The target is a bacterial aldehyde-activating protein: METNLEGGCLCGAVRYSVSGPALHTGSCHCRTCRRASSAPELPFAQFATSAFAITRGYPARYRSSPEVVRTFCRTCGSPLTYQHNGKPDRLDIMTCSLDDPDRLPPAYRVWTSHKLSWAVIGDELPAYATTRPAV

The starting nanobody, numbered sequentially along the chain, is: QVQLQESGGGLVQAGGSLRLSCAASGSIFSLKVMGWYRQAPGKQRELVAVIDGGRTYYADSVKGRFTISRDNAKNTVYLQMDSLRPEDTAVYYCNAAPSVVSVYQYWGQGTQVTVSS

Computed backbone of the complex, before any changes:
């Protein structure tokens, strides 16, 4: 799916665009994603890194491990992106930071073994206890 | 690998100007993002200015006084600092990366800027 989408943080200080297709869409239940978002799961959409551009402001960066950088708004705290150095040509956008997040619904769930017991899944999406198997 | 070399720091009176330079050398094919951070004693390192492609961003504390520019042929970024204040006293660090979201980032050794009243 070829898209040119826009998004940003809660306060509007940071804006971005993504062009080209979403490569993957999913939702993560792992402990780290729950802490990063303060939510029971974190929906994401993956794009080529080259498809992403900041269009207003400039985000803060947090190196959450030697391999991972997360970006967020320095003013309001909204999380925006995630990148792992094992896939430097890929970038995860926090789906709910998009202006129209319904355009990129999750197609699968990962780390459901860490799902909170009170977080009820109401769909039949493929669900993986940890990561999604390579095909 | 990639080395960043800052220059142009020094001692200047309040109201004066300095121009910092940072040259990138080594085996980087593209440094889309270059910028400047600063750290005063006892404080956290803070973003001062960044140039990303052709787009610039400035911290509120320096808007209108500092100007970032870049010579892509030389892989060199500049920070023109005008109307300097004692609060601008810090070590200024050059930073470069393939993109704002990249895990890969490069830092210079820093250059001292001291603004006397």
């Amino acid at each position: 799916m070829e898209t040119n989408l826009e998004g940003g943080c809660l306060c509007g200080a940071v804006r971005y665009s993504v062009s080209g297709p979403a490569l993957h869409t999913g939702s993560c239940h792992c402990r780290t994603c729950r802490r990063a978002s303060s939510a029971p799961e974190l929906p994401f959409a993956q794009f080529a890194t080259s498809a992403f551009a900041i269009t207003r402001g400039y985000p803060a960066r947090y190196r959450s491990s030697p391999e991972v950088v997360r970006t967020f708004c320095r003013t309001c705290g909204s999380p925006l992106t995630y990148q792992h150095n094992g896939k430097p040509d890929r970038l995860d956008i926090m789906t709910c930071s998009l202006d129209d997040p319904d355009r990129l619904p999750p197609a699968y769930r990962v780390w459901t073994s860490h799902k909170l017991s009170w977080a009820v899944i109401g769909d039949e999406l493929p669900a993986y206890a940890t990561t999604r198997p390579a095909v | 690998q990639v080395q960043l070399q800052e220059s142009g720091g020094g001692l200047v009176q309040a109201g004066g100007s300095l121009r910092l330079s940072c040259a990138a050398s080594g085996s980087i094919f593209s440094l889309k993002v270059m910028g400047w951070y600063r750290q005063a004693p006892g404080k956290q390192r803070e973003l001062v200015a960044v140039i990303d492609g052709g787009r610039t961003y400035y911290a509120d504390s320096v808007k209108g006084r500092f100007t970032i520019s870049r010579d892509n042929a030389k892989n060199t970024v500049y920070l023109q600092m005008d109307s300097l204040r004692p609060e601008d006293t810090a070590v200024y660090y050059c930073n470069a990366a393939p993109s704002v979201v990249s895990v890969y980032q490069y830092w210079g050794q820093g250059t001292q800027v001291t603004v006397s009243s």

All structures and binding outcomes here are computer predictions, and none has been measured.

The first candidate combines Tyr57Arg in CDR2 with Val101Tyr in CDR3. Tyr57 rests against the target's Gly57 and Tyr58, while Val101 sits among its Phe52, Thr81 and Leu91. With both replacements, the complex is predicted to be far less stable, and no reliable binding geometry emerges. Tyrosine may be too bulky for the largely nonpolar site around the valine, though losing the ring at 57 could also matter.

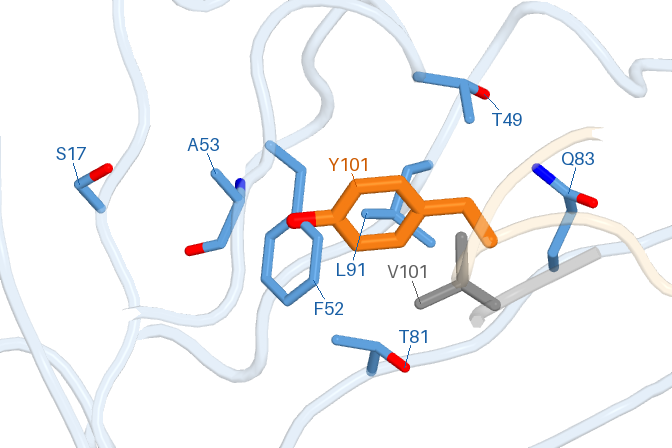
Val101Tyr is laid onto the earlier design's pose near target Phe52, Thr81 and Leu91, with the old side chain gray, the new one orange and target residues blue. In every panel, a dashed line is a polar contact in that particular model; some don't hold up in repeat predictions, and the text doesn't count them.

Again from the starting design, Tyr57Asn removes the ring beside target Tyr58, and Ser99Leu enlarges a CDR3 residue that only grazes target Thr49. For predicted binding, the pair is very harmful. The binder cannot be placed with confidence, so there are no contacts to show which replacement is responsible.

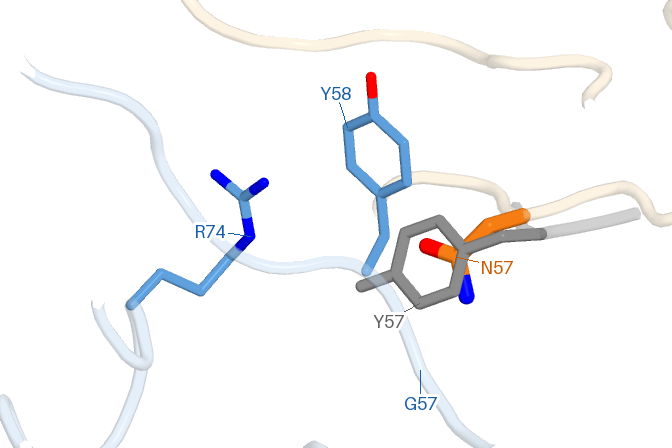
Tyr57Asn is shown with target Gly57, Tyr58 and Arg74.

Tyr57Phe and Ser99Asp revisit those positions, joined by Ser102Trp at a CDR3 residue whose backbone hydrogen-bonds to target Arg61. Computed binding strength seems lower than for the current lead, still the starting design, and the pose is uncertain. Since phenylalanine keeps the aromatic ring, the CDR3 replacements are the likelier suspects, but neither is tested alone.

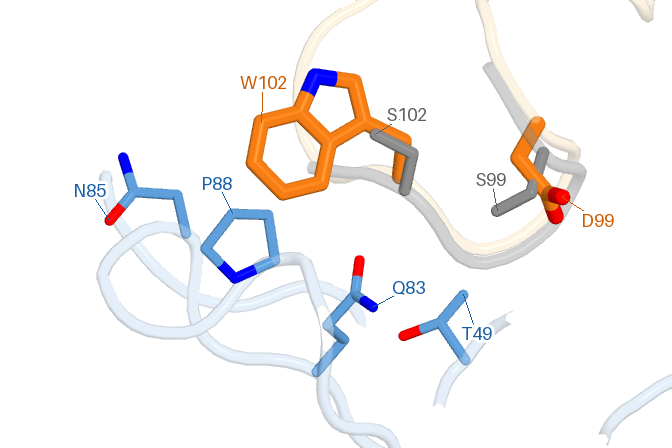
Ser102Trp and Ser99Asp appear with target Thr49, Gln83, Asn85 and Pro88.

The next candidate carries Val50Phe, Arg55Met and Val101Tyr. In CDR2, Val50 touches target Tyr58, and Arg55 hydrogen-bonds to the target backbone at Ile54 and Gly57; Val101 occupies the site by target Phe52. As far as modelled binding goes, the combination is severely detrimental, with no dependable pose. Both candidates containing Val101Tyr fare very badly, which fits crowding at that site without proving it.

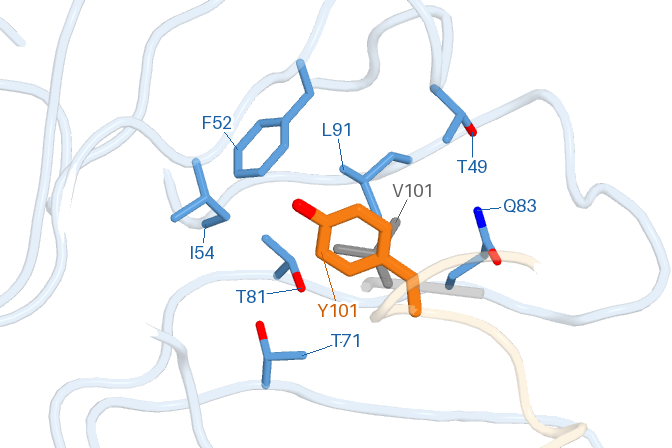
Val101Tyr is drawn among target Phe52, Ile54, Thr71, Thr81 and Leu91.

Val33Ile adds a carbon to a CDR1 residue at the edge of target Tyr58, while Tyr57Arg again replaces the ring lying against that tyrosine. If the binder acquires both, the complex is expected to be much less stable, and its geometry is unresolved. Val33Ile is conservative, so suspicion falls on the arginine, which gives up an aromatic surface and may bring positive charge too near target Arg74.

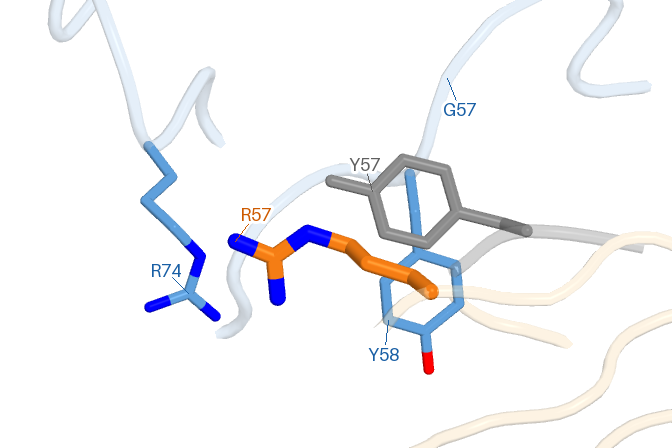
Tyr57Arg is shown beside target Gly57, Tyr58 and Arg74.

Val50Ile and Val100Pro alter two residues touching target Tyr58. Val100, in CDR3, also meets target Pro59 and bonds through its backbone to target Arg61. For predicted binding, these replacements are inconsequential, and the current lead stays. Ile50 and Pro100 both contact Tyr58, and the proline keeps the backbone bond while trading Pro59 for target Ile54, which binder Arg55 releases. Compact nonpolar residues appear fairly interchangeable here.

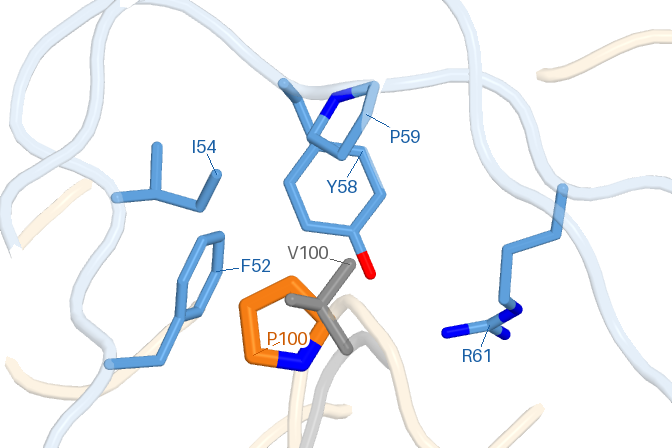
Val100Pro appears with target Ile54, Tyr58, Pro59 and Arg61.

Val50Pro and Tyr57His change two of the CDR2 side chains surrounding target Tyr58. Modelled binding strength seems level with the current lead, so neither is kept. Both new residues still touch Tyr58, although His57 loses target Gly57, and binder Arg55 shifts from target Ile54 to Thr55 and Arg56. Histidine plausibly supplies enough of a flat ring to stand in for tyrosine.

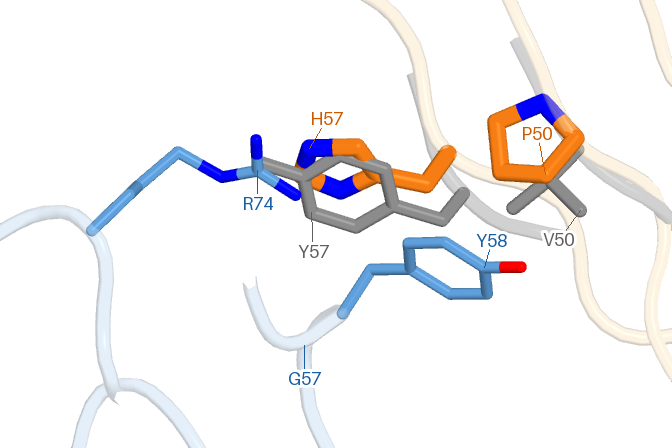
Tyr57His and Val50Pro are drawn with target Gly57, Tyr58 and Arg74.

Val33Phe and Val100Trp put large aromatics where one valine skims target Tyr58 and the other leans on Tyr58 and Pro59. As far as predicted binding goes, the pair is neutral and is not carried forward. Trp100 spreads across target Ile54, Tyr58, Pro59 and Arg61 and bonds to the Pro59 backbone, while Phe33 hardly reaches Arg61. Other hydrogen bonds to Tyr58 and Arg61 appear, but binder Arg55 loses its bonds to the target backbone, so gains and losses may cancel.

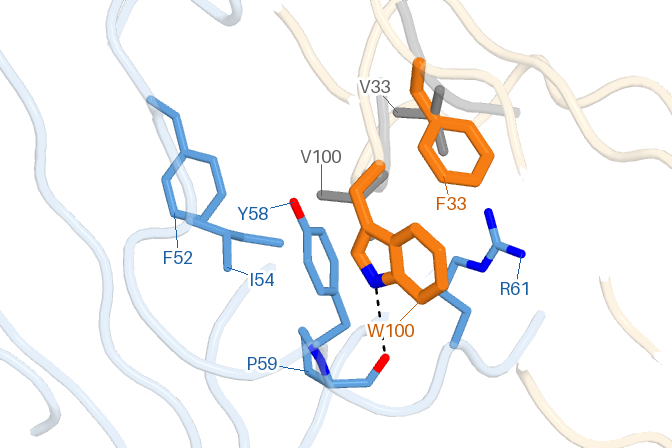
Val100Trp and Val33Phe are shown with target Ile54, Tyr58, Pro59 and Arg61.

Further along CDR3 come Val103Ala and Gln105Glu. Val103 lies against the target's Glu67 to Val69 and Gln83 to Asn85 stretches, with backbone hydrogen bonds to Arg63 and Gln83. Gln105 touches and hydrogen-bonds to target Arg61. With these replacements, the complex is predicted to be more stable, and this candidate becomes the current lead.

Glu105 forms salt bridges with both target Arg61 and Arg63. Ala103 keeps the backbone bonds but covers less of the target. The likeliest source of the gain is a negative charge placed between two positive side chains, although the alanine's share cannot be separated out.

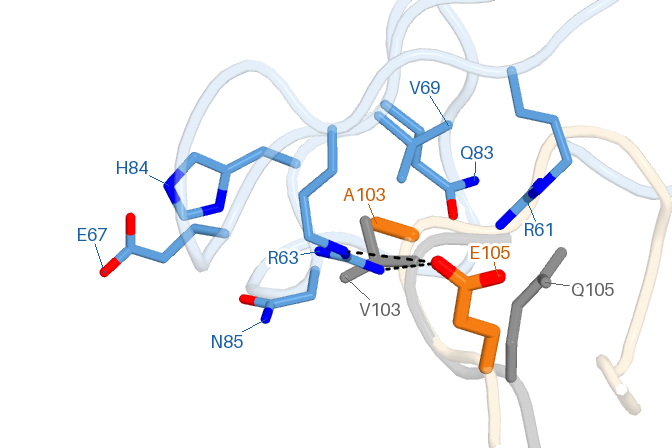
Val103Ala and Gln105Glu appear with target Arg61, Arg63, Val69, Gln83 and Asn85.

On that background, the next candidate adds Val100Arg and Tyr104Phe. Val100 now touches target Ile54, Tyr58 and Pro59, while Tyr104 in CDR3 rests on target Asn85 and Pro88 and bonds to the Asn85 backbone. For computed binding, the pair is harmful. Phe104 keeps the packing but loses the hydrogen bond, and Arg100 gains a bond to the backbone of target Gly57 while leaving Pro59. A positive charge may be unwelcome on this nonpolar patch so near target Arg61, though the missing hydroxyl could contribute.

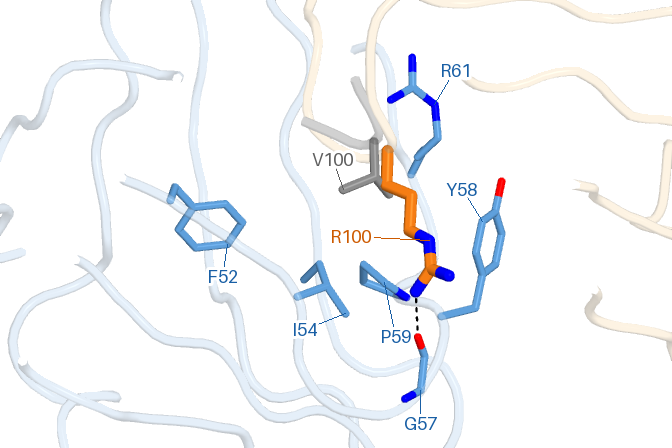
Val100Arg is drawn with target Ile54, Gly57, Tyr58, Pro59 and Arg61.

Asp52Pro changes a CDR2 residue in marginal contact with target Tyr58, and Tyr104Ser removes the ring lying over target Asn85 and Pro88. Predicted binding strength is about level with the current lead, which is retained. Pro52 settles against Tyr58, whereas Ser104 only brushes target Arg63 and Asn85. Either Tyr104 contributes little or the proline makes up for its loss.

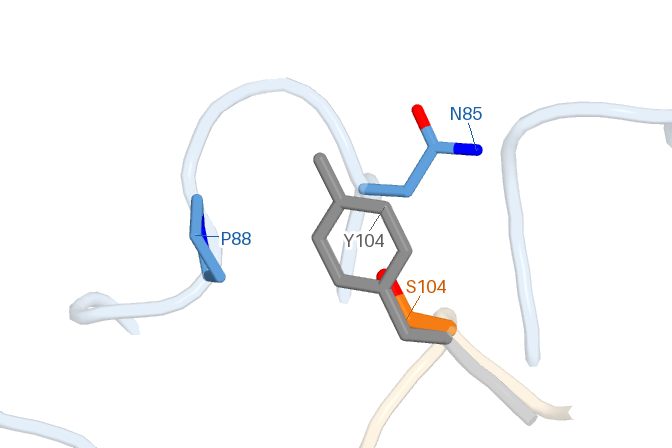
Tyr104Ser is shown beside target Asn85 and Pro88.

Tyr57Asp replaces the ring on target Gly57 and Tyr58, and Glu105Asp shortens the acid bridging target Arg61 and Arg63. As far as modelled binding goes, this is detrimental. Asp105 keeps both salt bridges, and Asp57 makes a new one with target Arg74 but gives up the tyrosine's packing. That charge pair may be poor compensation for the ring, or the shorter acid at 105 may reach its partners less comfortably.

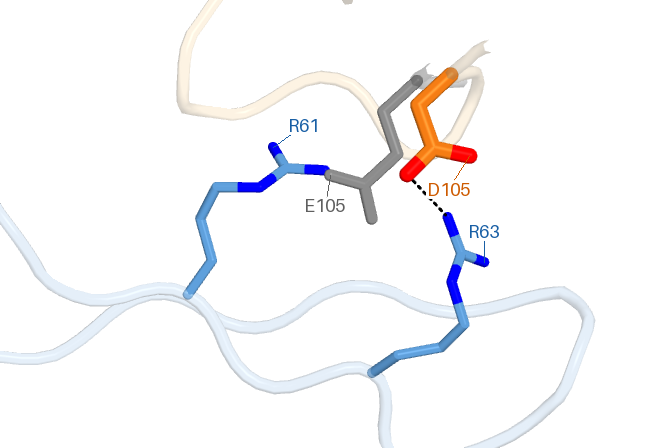
Glu105Asp appears with target Arg61 and Arg63.

Ser99Phe and Ser102Asp replace two small CDR3 residues, the first lightly touching target Thr49 and Arg61, the second bonded to Arg61 through its backbone. Assuming the binder takes both, the complex is expected to be far less stable. No trustworthy pose is available to explain why. The earlier candidate that changed both serines also lost ground, so this stretch may tolerate bulk or charge poorly.

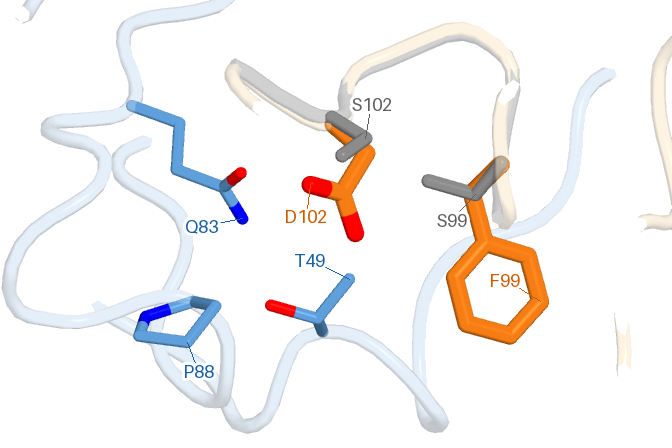
Ser102Asp and Ser99Phe are drawn with target Thr49, Gln83 and Pro88.

Val50Ile and Val101Leu each add a single carbon, one against target Tyr58 and the other among target Phe52, Thr81 and Leu91. For predicted binding, the pair is very harmful, leaving the binder without a convincing placement. Val50Ile was tolerated alongside Val100Pro, which points to Leu101. The site seems to need the size and branching of valine, with hydrophobicity alone being insufficient.

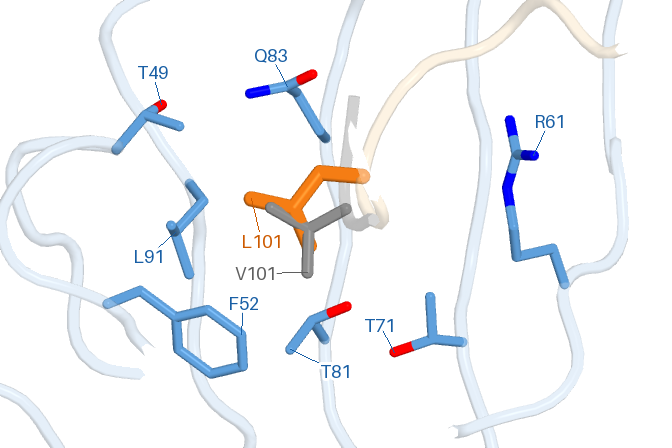
Val101Leu is shown among target Phe52, Thr71, Thr81 and Leu91.

Tyr57Trp enlarges the ring on target Gly57 and Tyr58, and Ala97Leu extends a CDR3 residue that has no consistent target contact. Computed binding strength seems higher than for the current lead, so both are carried forward. Trp57 keeps the old contacts and also reaches target Arg74, Leu97 lies against target Arg61, and binder Arg55 regains a bond to the backbone of target Gly57. Either replacement could help, since an arginine's flat end and aliphatic stem offer packing surface as well as charge.

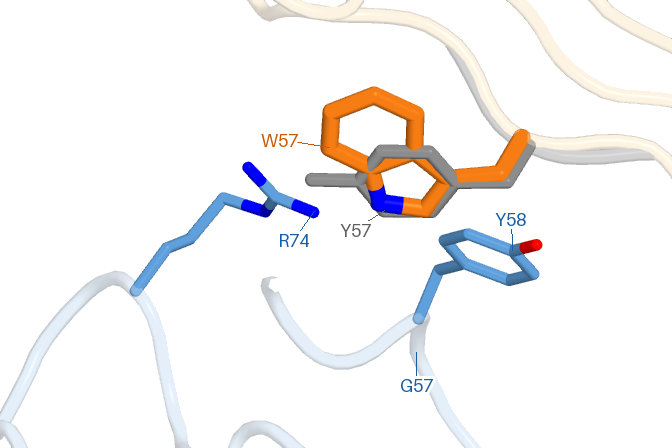
Tyr57Trp appears with target Gly57, Tyr58 and Arg74.

Ser99Asn, Ala103Pro and Tyr104Gln arrive together. Ser99 sits at the fringe of target Thr49 and Arg61, and Tyr104 covers target Asn85 and Pro88. Ala103 touches target Val69, Gln83 and Asn85, with backbone bonds to Arg63 and Gln83. As far as predicted binding goes, the trio is beneficial and gives the new current lead.

Pro103 recovers the contacts with target Glu67, Val68 and His84 that valine once made. Having no backbone NH, it loses the bond to Gln83, but keeps the one to Arg63. Asn99 and Gln104 scarcely touch the target, so fuller packing at 103 is a reasonable, though unisolated, explanation.

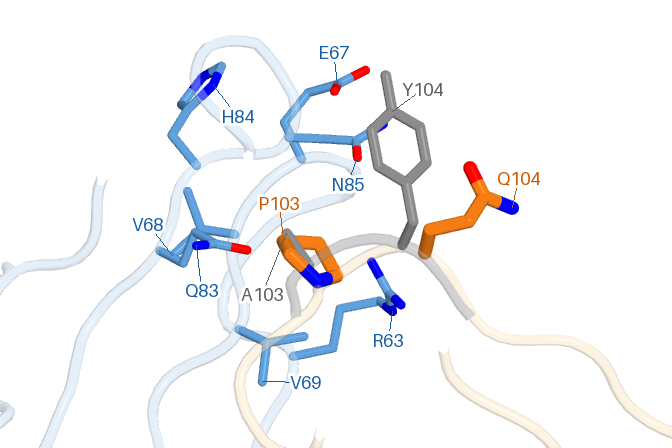
Ala103Pro and Tyr104Gln are drawn with target Arg63, Glu67 to Val69 and Gln83 to Asn85.

Arg55Tyr replaces a residue that touches target Ile54 and bonds to the backbone of target Gly57, while Pro103Val restores the original residue between target Val69 and Asn85. With both, the complex is predicted to be about as stable as before, and the current lead stands. Tyr55 keeps those interactions and adds target Thr55, Arg56 and Tyr58. Val103 touches the same residues as proline and regains the bond to target Gln83. The extra contacts bring no evident gain, and valine and proline may simply fill this site similarly.

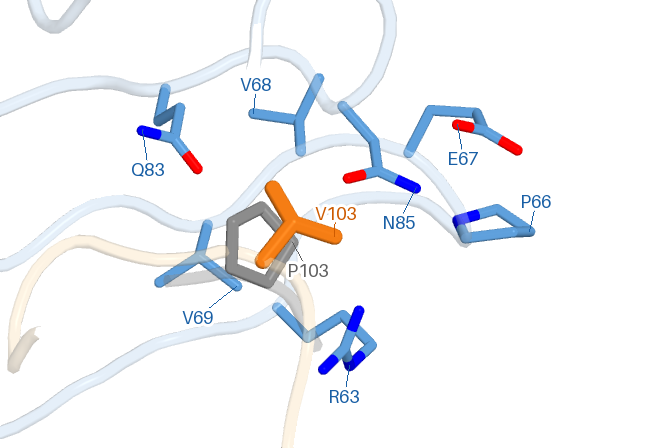
Pro103Val is shown with target Arg63, Glu67, Val68, Val69, Gln83 and Asn85.

The best design overall carries Tyr57Trp, Ala97Leu, Ser99Asn, Val103Pro, Tyr104Gln and Gln105Glu, and is predicted to bind far better than the starting nanobody, with a confidently modelled interface. Its sequence is: QVQLQESGGGLVQAGGSLRLSCAASGSIFSLKVMGWYRQAPGKQRELVAVIDGGRTWYADSVKGRFTISRDNAKNTVYLQMDSLRPEDTAVYYCNALPNVVSPQEYWGQGTQVTVSS

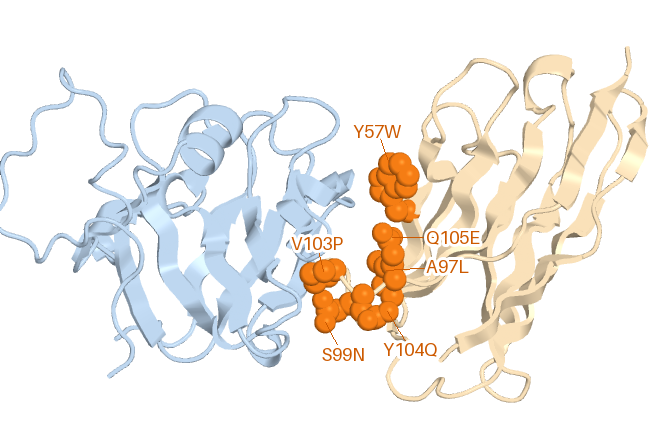
The whole final complex is shown with the target pale blue, the binder pale orange and the side chains that differ from the start as orange spheres.

For this target, the predictions favor a CDR3 whose backbone at 100, 102 and 103 hydrogen-bonds to target Arg61 and Arg63, with glutamate at 105 pairing with both arginines and leucine at 97 lying against Arg61. They favor valine at 101 against target Phe52, Thr81 and Leu91, and a compact nonpolar residue such as proline or valine at 103. Around target Tyr58, they favor an aromatic ring at binder position 57, tryptophan in the best design, supported by nonpolar residues at 33, 47, 50 and 100. Positions 50, 55 and 104 appear to allow some variety.

Because every replacement came with at least one other, the warnings are inferences too. The predictions argue against anything larger than valine at 101, a charged or small polar residue in place of the ring at 57, arginine at 100, and bulky or acidic residues at 99 and 102.